The target is an inhibitor I9 domain-containing protein from Agaricomycetes.

Target sequence: MSGKYIVVFKDHASQDQINDYVNQVTNNGGEVTQHYDTVLKGFAAEMPDHLLTSFQASDIIEYVEPDSIVTTQQ

Starting antibody Fv, with heavy (HC) and light (LC) chains each numbered sequentially: VH: EVQLVESGAEVKKPGASVKVSCKASGYTFTGGSMHWVRQAPGQRLEWMGWIRVLIGKAKYSQKFQDRVTITRDTSASTAYMELSSLRSEDTAIYYCARYKLVRTVDSNGYVILVLAYWGQGTLVTVSS VL: QSALTQPASVSGSPGQSITISCTGTSSDVGLYQAVSWFQQHPGKAPKLMLYDASNRPSGVSSRFSGSKSGNTASLTISGLQAEDEADYYCSSIGSSYRYVFGGGTKLTVL

Computed backbone of the complex, before any changes:
Amino acid sequence: MSGKYIVVFKDHASQDQINDYVNQVTNNGGEVTQHYDTVLKGFAAEMPDHLLTSFQASDIIEYVEPDSIVTTQQ
Amino acid sequence: EVQLVESGAEVKKPGASVKVSCKASGYTFTGGSMHWVRQAPGQRLEWMGWIRVLIGKAKYSQKFQDRVTITRDTSASTAYMELSSLRSEDTAIYYCARYKLVRTVDSNGYVILVLAYWGQGTLVTVSS
Amino acid sequence: QSALTQPASVSGSPGQSITISCTGTSSDVGLYQAVSWFQQHPGKAPKLMLYDASNRPSGVSSRFSGSKSGNTASLTISGLQAEDEADYYCSSIGSSYRYVFGGGTKLTVL
């Protein structure tokens, strides 16, 4: 089962460290759909649910949240 | 509808502990985090910490980390905040709060977590 | 201690506009920090009025608007009404993704 998630990294995470997690997503048949480096560092991804717990336990990830899109404005 | 319902007011003596509960409904409780914020009379809102509900891992503000413990019971959809070694200056209203995730989907997108949902508050009074 | 500074009070007459400022360091308010505004009536929990400096949640009146410039965010209330009398707090995400609140501003409607 796959789901849509937002992954947010600690302030000091390097791009190489972040790229390692991007590769874990794609190597497991997922897709990173958007990168964030303004306000919070991270990415949005569709990824297998089994990655969720291991990402949440990571030393460089602040949190992994279900992706619940709230369209900001017109 | 997201609702956060907190336990009732408490009166405590200095040196005691208090444990405030926050029962959540209207969303998947394990699908996010819960925050705790307090407000002493006439004073500012003060963030105390949060818990990642699924894995039970908490993070605390430096001011409170020696005395605060944030936990949850996923089967009861309830978060808890326990503050030990109470002092008179701990007299305050204690709120649980939940984020709302906000992001855009275009090329200039960003993501934030905003404390949009609040419990009704629990008054804790510490007096001799 | 809060790193976000707000005036202690502001006042205005019904129908007028008022602005409440929230000033911090570049790490608190600047390019990389989101700013939210909360309204709190006595005895009530805070209510989110604006997020990311200028965005209104559903159900919040268009009389509430906001902006951010440099290290200062502003909340503007136009067409001031008696029910707007409340305390107003700004907040941002500080270092290590911790929430920081301003000291609050008491709005009096005369």
């Amino acid at each position: 089962m796959s789901g849509k998630y937002i992954v947010v990294f600690k302030d000091h995470a390097s791009q190489d460290q972040i790229n390692d997690y991007v590769n874990q997503v794609t190597n497991n048949g997922g897709e990173v759909t958007q990168h964030y480096d303004t306000v919070l560092k991270g990415f949005a991804a569709e990824m297998p649910d089994h990655l969720l717990t291991s990402f949440q336990a990571s030393d460089i990830i602040e949190y992994v949240e279900p992706d619940s899109i709230v369209t900001t404005q017109q | 509808e997201v609702q956060l319902v907190e336990s009732g007011a408490e009166v405590k003596k200095p040196g005691a502990s208090v444990k405030v509960s926050c029962k959540a409904s209207g969303y998947t409780f394990t699908g996010g985090s819960m925050h705790w914020v307090r407000q002493a009379p006439g004073q500012r809102l003060e963030w105390m910490g949060w818990i990642r509900v699924l894995i039970g891992k908490a993070k605390y503000s430096q001011k409170f980390q020696d005395r605060v413990t944030i936990t949850r019971d996923t089967s009861a959809s309830t978060a808890y905040m326990e503050l030990s070694s109470l002092r008179s200056e701990d007299t305050a209203i204690y709120y649980c709060a939940r984020y709302k995730l906000v992001r855009t989907v275009d090329s200039n997108g960003y993501v934030i977590l905003v404390l949009a949902y609040w419990g009704q508050g629990t008054l804790v009074t510490v007096s001799s | 201690q809060s790193a976000l500074t707000q005036p202690a009070s502001v006042s205005g007459s019904p129908g007028q506009s008022i602005t409440i400022s929230c000033t911090g360091t570049s790490s608190d308010v600047g390019l990389y920090q989101a700013v939210s505004w909360f309204q709190q009536h006595p005895g009530k929990a805070p209510k989110l009025m604006l997020y990311d400096a200028s965005n209104r949640p559903s159900g919040v009146s268009s009389r509430f608007s906001g902006s951010k410039s440099g290290n200062t965010a502003s909340l503007t209330i136009s067409g001031l009404q008696a029910e707007d009398e409340a305390d107003y707090y700004c907040s941002s995400i500080g270092s290590s993704y911790r929430y920081v609140f301003g000291g609050g501003t008491k709005l009096t409607v005369l």

Every structure and binding effect here is a model's prediction, presumably reasonable but never measured.

The first variant, HC L113M in CDR-H3, was predicted to diminish binding. Leucine had rested against target Y63, whereas methionine left the antibody without a reliably modelled placement. The contacts therefore could not explain the loss, and the starting design remained the running best.

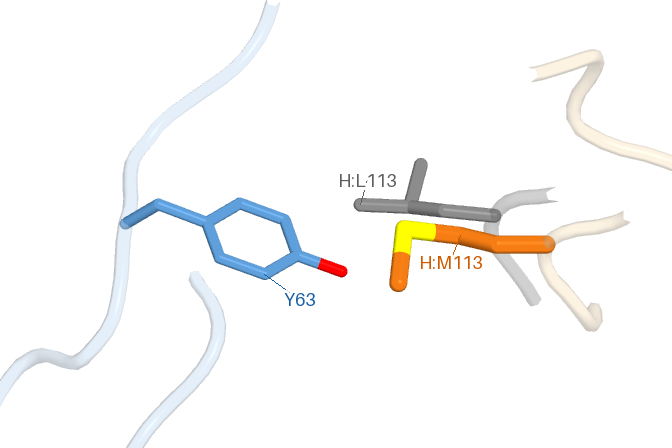
HC L113M beside target Y63, with the old side chain gray, the new one orange and target residues blue. The close-ups each come from a single predicted structure, whose polar contacts are dashed; the discussion ignores those that don't recur across predictions.

HC Y99L, also in CDR-H3, gave higher predicted affinity and became the running best. Tyrosine had hydrogen-bonded to target E65, while leucine lay against target Y63. E65 found a new partner in the HC S33 backbone, suggesting that the smaller side chain supplied nonpolar contact while letting a neighbor take over the polar role.

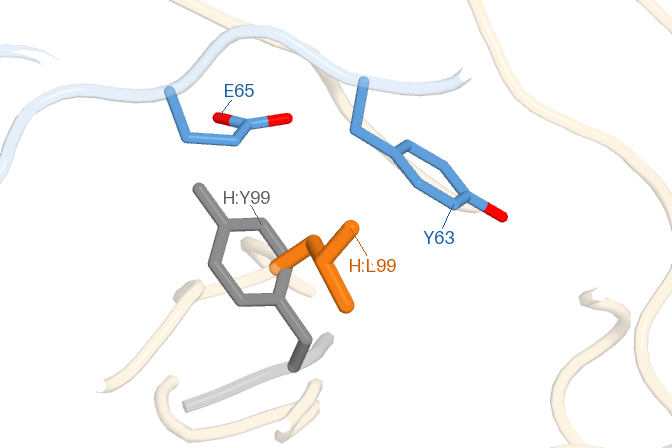
HC Y99L with target Y63 and E65.

Predicted affinity fell with HC L101F, which was discarded. This CDR-H3 leucine had touched target I6, V8, Y63 and E65. Phenylalanine lost V8, and neighboring HC K100 let go of target S68. A flat, rigid ring probably fitted these strands less well than a branched chain.

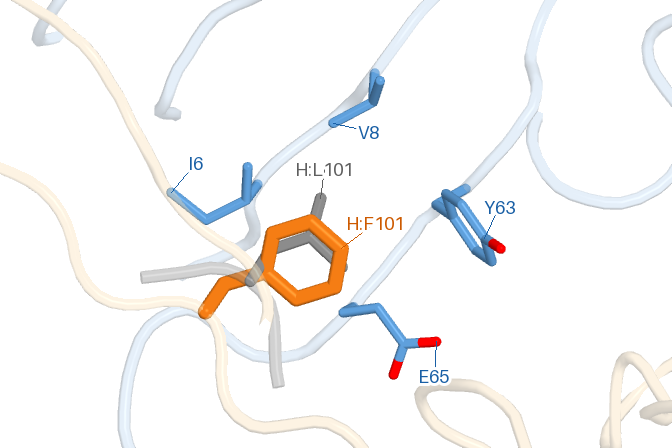
HC L101F with target I6, V8, Y63 and E65.

HC A116F, late in CDR-H3, was predicted to be harmful. Alanine had only grazed target V70, T71 and Q73, and phenylalanine made no lasting contact. HC K100 lost its hydrogen bonds to target S68, so the added bulk may have disturbed the loop. Alanine stayed.

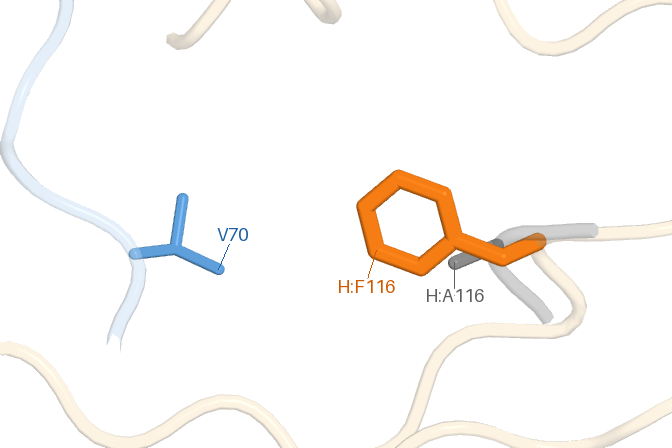
HC A116F with target V70.

With HC R52W in CDR-H2, predicted affinity was far lower. Arginine had hydrogen-bonded to the target backbone at Q56, S58, I61 and E62. Tryptophan cannot reproduce that spread of donors, a plausible reason for the loss, although the variant's placement was too uncertain to interpret. It was dropped.

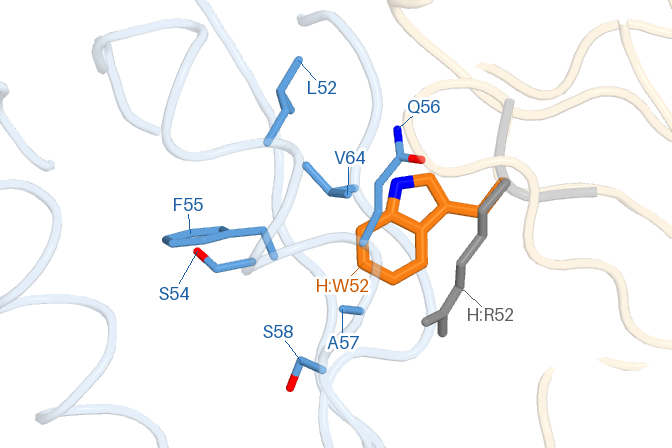
HC R52W laid onto the earlier design's pose, with target L52, S54, F55, Q56, A57, S58 and V64.

HC R103K in CDR-H3 was predicted to weaken binding and was not kept. Lysine preserved arginine's salt bridge to target D67 and its contact with Y36, but lost the target Q34 hydrogen bond and I6 contact. Charge alone was apparently insufficient without arginine's broad, flat guanidinium group.

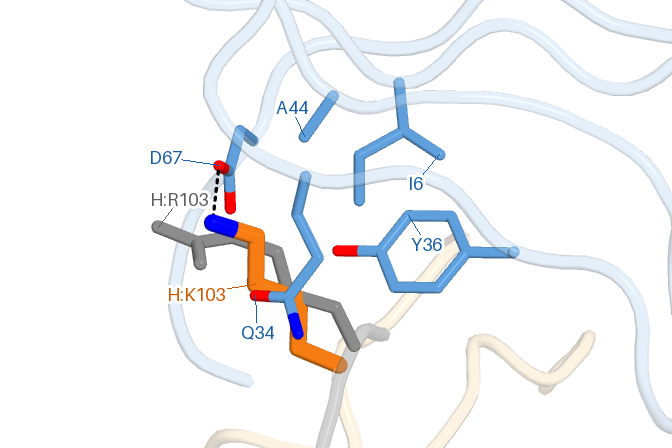
HC R103K with target I6, Q34, Y36, A44 and D67.

The framework substitution LC Y51R lowered predicted affinity, leaving the running best unchanged. Tyrosine had leaned against target V70, which arginine scarcely reached. A ring likely made a better neighbor for valine than a charged chain, though CDR-H3 contacts also shifted.

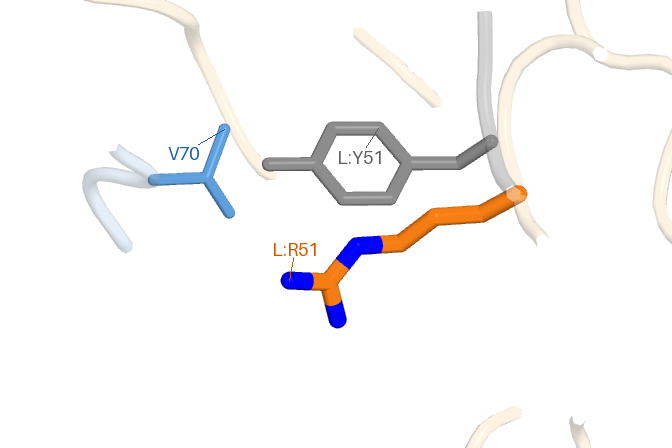
LC Y51R with target V70.

HC I55P in CDR-H2 was predicted to diminish binding and was set aside. Isoleucine had covered target helix residues T53, Q56 and A57, with a backbone hydrogen bond to Q56. Proline merely brushed Q56. Its short, backbone-locked ring probably both covered less helix and altered the loop.

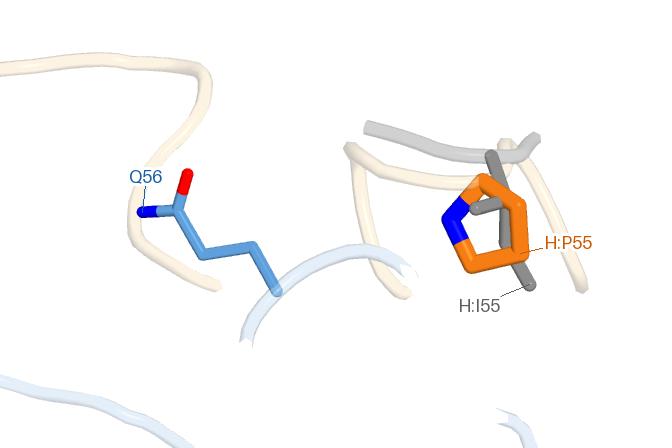
HC I55P with target Q56, the old binder laid onto the new pose.

HC V111I in CDR-H3 was predicted to boost binding and joined the running best. Valine had sat against target I6, Y36 and L40, and isoleucine retained these while reaching V8. The extra carbon seemed to fill spare room in this hydrophobic patch without sacrificing the branched shape.

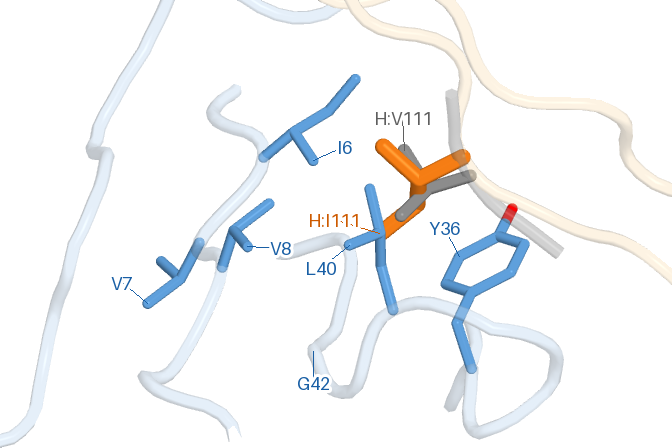
HC V111I with target I6, V7, V8, Y36, L40 and G42.

Predicted affinity rose with HC G32H in CDR-H1, which was carried forward. Glycine had made only glancing contact near target E65 and P66. Histidine hydrogen-bonded to E65 and rested against P66. A polar ring suits an acid beside a proline, and this apparently outweighed some lost CDR-H2 hydrogen bonds.

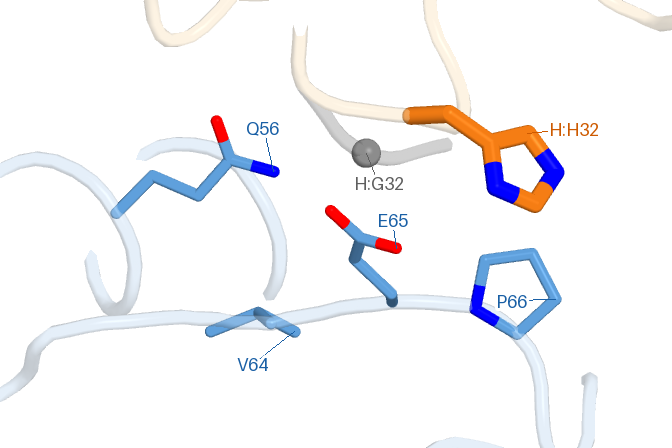
HC G32H with target Q56, V64, E65 and P66.

HC S33K + HC R103Y, in CDR-H1 and CDR-H3, gave much lower predicted affinity and was rejected. Lysine traded serine's hydrogen bonds with target E65 for a salt bridge to E62. Tyrosine hydrogen-bonded to target D67 but lacked arginine's salt bridge and its bonds to target Q34, Y36, S68 and V70. Either substitution, or both, could have been responsible.

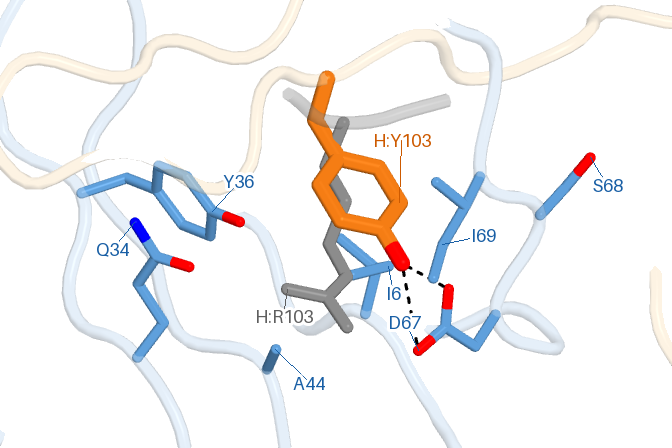
HC R103Y with target I6, Q34, Y36, A44, D67, S68 and I69.

HC R103A alone was predicted to be very harmful, so arginine stayed. Alanine kept backbone hydrogen bonds with target S68 and V70 and still touched I6 and Y36, but the salt bridge and side-chain hydrogen bonds vanished. Together with the lysine result, this pointed to arginine's whole side chain as an anchor.

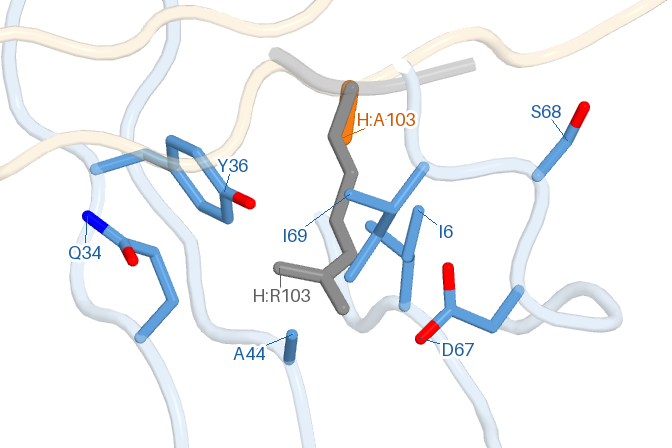
HC R103A with target I6, Q34, Y36, A44, D67, S68 and I69.

LC Y97R in CDR-L3 was predicted to be harmless, with affinity about level, and was not adopted. Tyrosine had contacted target V8, K10, L40 and E62 and hydrogen-bonded to the F9 backbone. Arginine instead formed a salt bridge with target D11, which may have roughly repaid those losses.

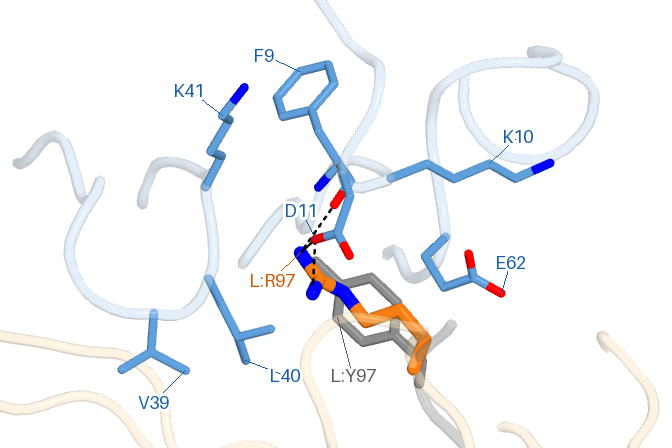
LC Y97R with target F9, K10, D11, V39, L40, K41 and E62.

HC L99V in CDR-H3 reduced predicted affinity, and leucine was retained. Valine lost the contact with target Y63 and only skimmed E65. Since leucine had also outperformed tyrosine, the position seemed to favor a medium-sized aliphatic chain long enough to reach Y63.

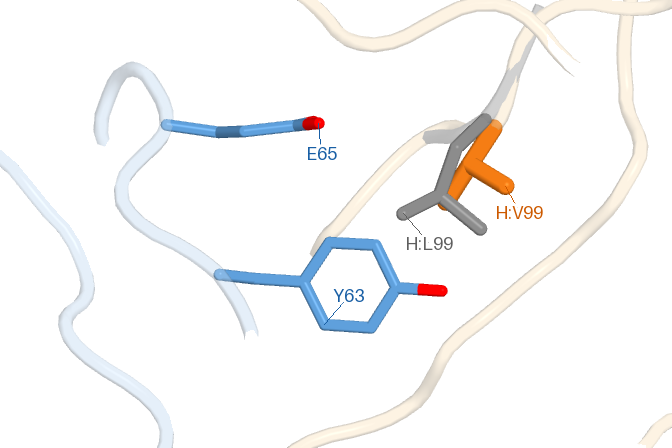
HC L99V with target Y63 and E65.

HC L54N + HC K100H, in CDR-H2 and CDR-H3, was predicted to diminish binding and was abandoned. Asparagine hydrogen-bonded to target Q56 but gave up leucine's contact with target L52. Histidine bonded to target S68, where lysine by then had no stable contact, while HC H32 lost its bond to target E65. The new hydrogen bonds apparently did not cover the losses, though neither substitution was tested alone.

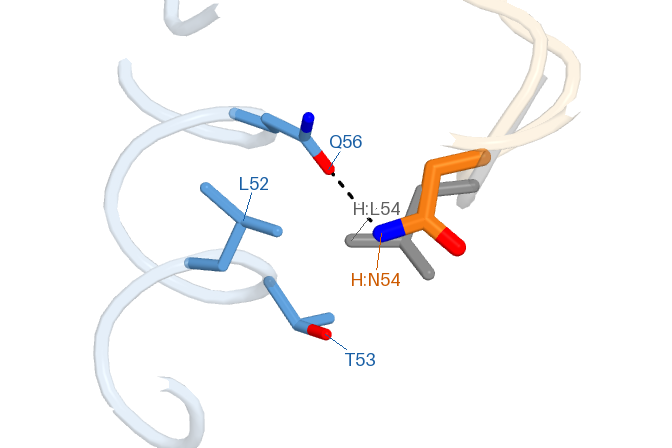
HC L54N with target L52, T53 and Q56.

Predicted affinity dropped steeply with HC R52L + HC L54Y in CDR-H2, leaving the running best intact. Both new residues touched target Q56, but arginine's hydrogen bonds to the target backbone disappeared, as did the contact between HC position 54 and target L52. Removing a positive charge near target K10 did not rescue the pair. The result echoed HC R52W, although the tyrosine may have contributed.

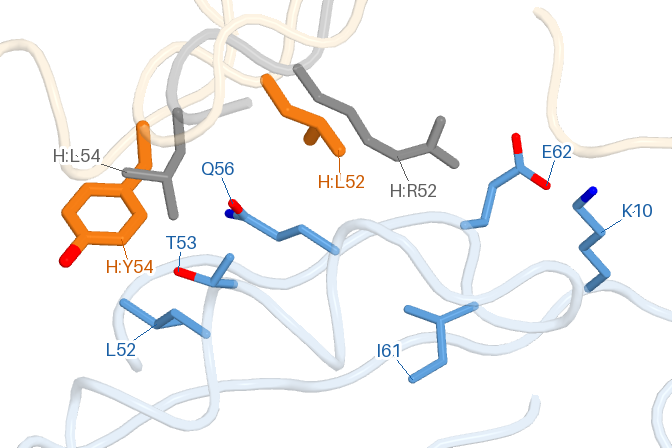
HC R52L + HC L54Y with target K10, L52, T53, Q56, I61 and E62.

HC G109S + LC Y97F, in CDR-H3 and CDR-L3, was predicted to be helpful and became the running best. Where glycine had hardly made contact, serine hydrogen-bonded to target Q34 and touched Y36. Phenylalanine gave up the hydrogen bond to target F9 but kept tyrosine's other contacts and added target Y63. A small polar group and a nonpolar ring each plausibly suited their surroundings, but their contributions could not be separated.

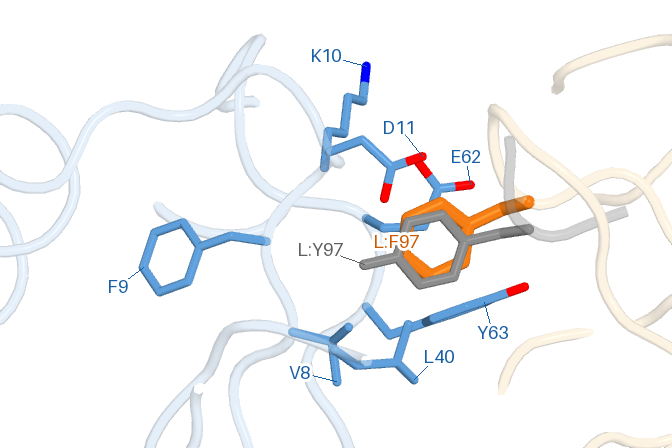
LC Y97F with target V8, F9, K10, D11, L40, E62 and Y63.

The best design overall carried HC G32H + HC Y99L + HC G109S + HC V111I + LC Y97F. Its interface was confidently modelled, and its predicted affinity was far higher than the starting design's.

Final sequence: VH: EVQLVESGAEVKKPGASVKVSCKASGYTFTGHSMHWVRQAPGQRLEWMGWIRVLIGKAKYSQKFQDRVTITRDTSASTAYMELSSLRSEDTAIYYCARLKLVRTVDSNSYIILVLAYWGQGTLVTVSS VL: QSALTQPASVSGSPGQSITISCTGTSSDVGLYQAVSWFQQHPGKAPKLMLYDASNRPSGVSSRFSGSKSGNTASLTISGLQAEDEADYYCSSIGSSFRYVFGGGTKLTVL

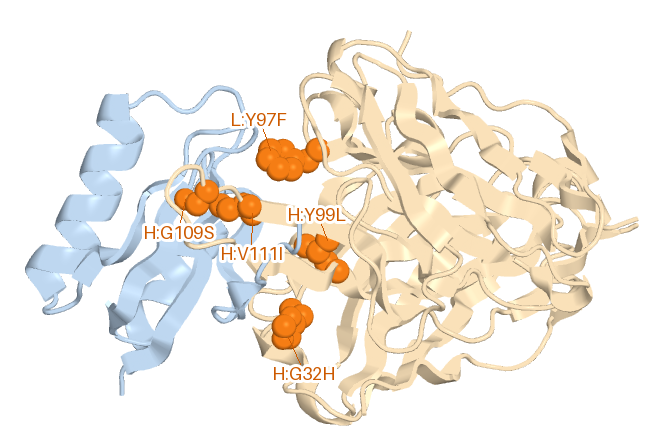
The whole final complex, with the target pale blue, the binder pale orange and side chains that differ from the start as orange spheres.

The predictions favored a binder anchored by arginines. HC R52 supplied donors to the target backbone around I61 and E62, while HC R103 paired with target D67 and bonded to Q34 and Y36. The target surface formed by I6, V8, L40 and Y63 favored closely fitting aliphatic chains: leucine at HC 99, 101 and 113 and isoleucine at HC 111. LC 97 accommodated either an aromatic ring on that surface or an arginine reaching target D11.

Around this core, the predictions favored a polar ring at HC 32 for target E65 and P66, hydrophobic HC L54 and I55 along the target helix, and tyrosine at LC 51 beside target V70. Serine at HC 109 was supported only together with LC F97. They disfavored replacing either anchoring arginine, putting aromatic bulk at HC 101 or 116, shortening HC L99 and placing proline at HC 55.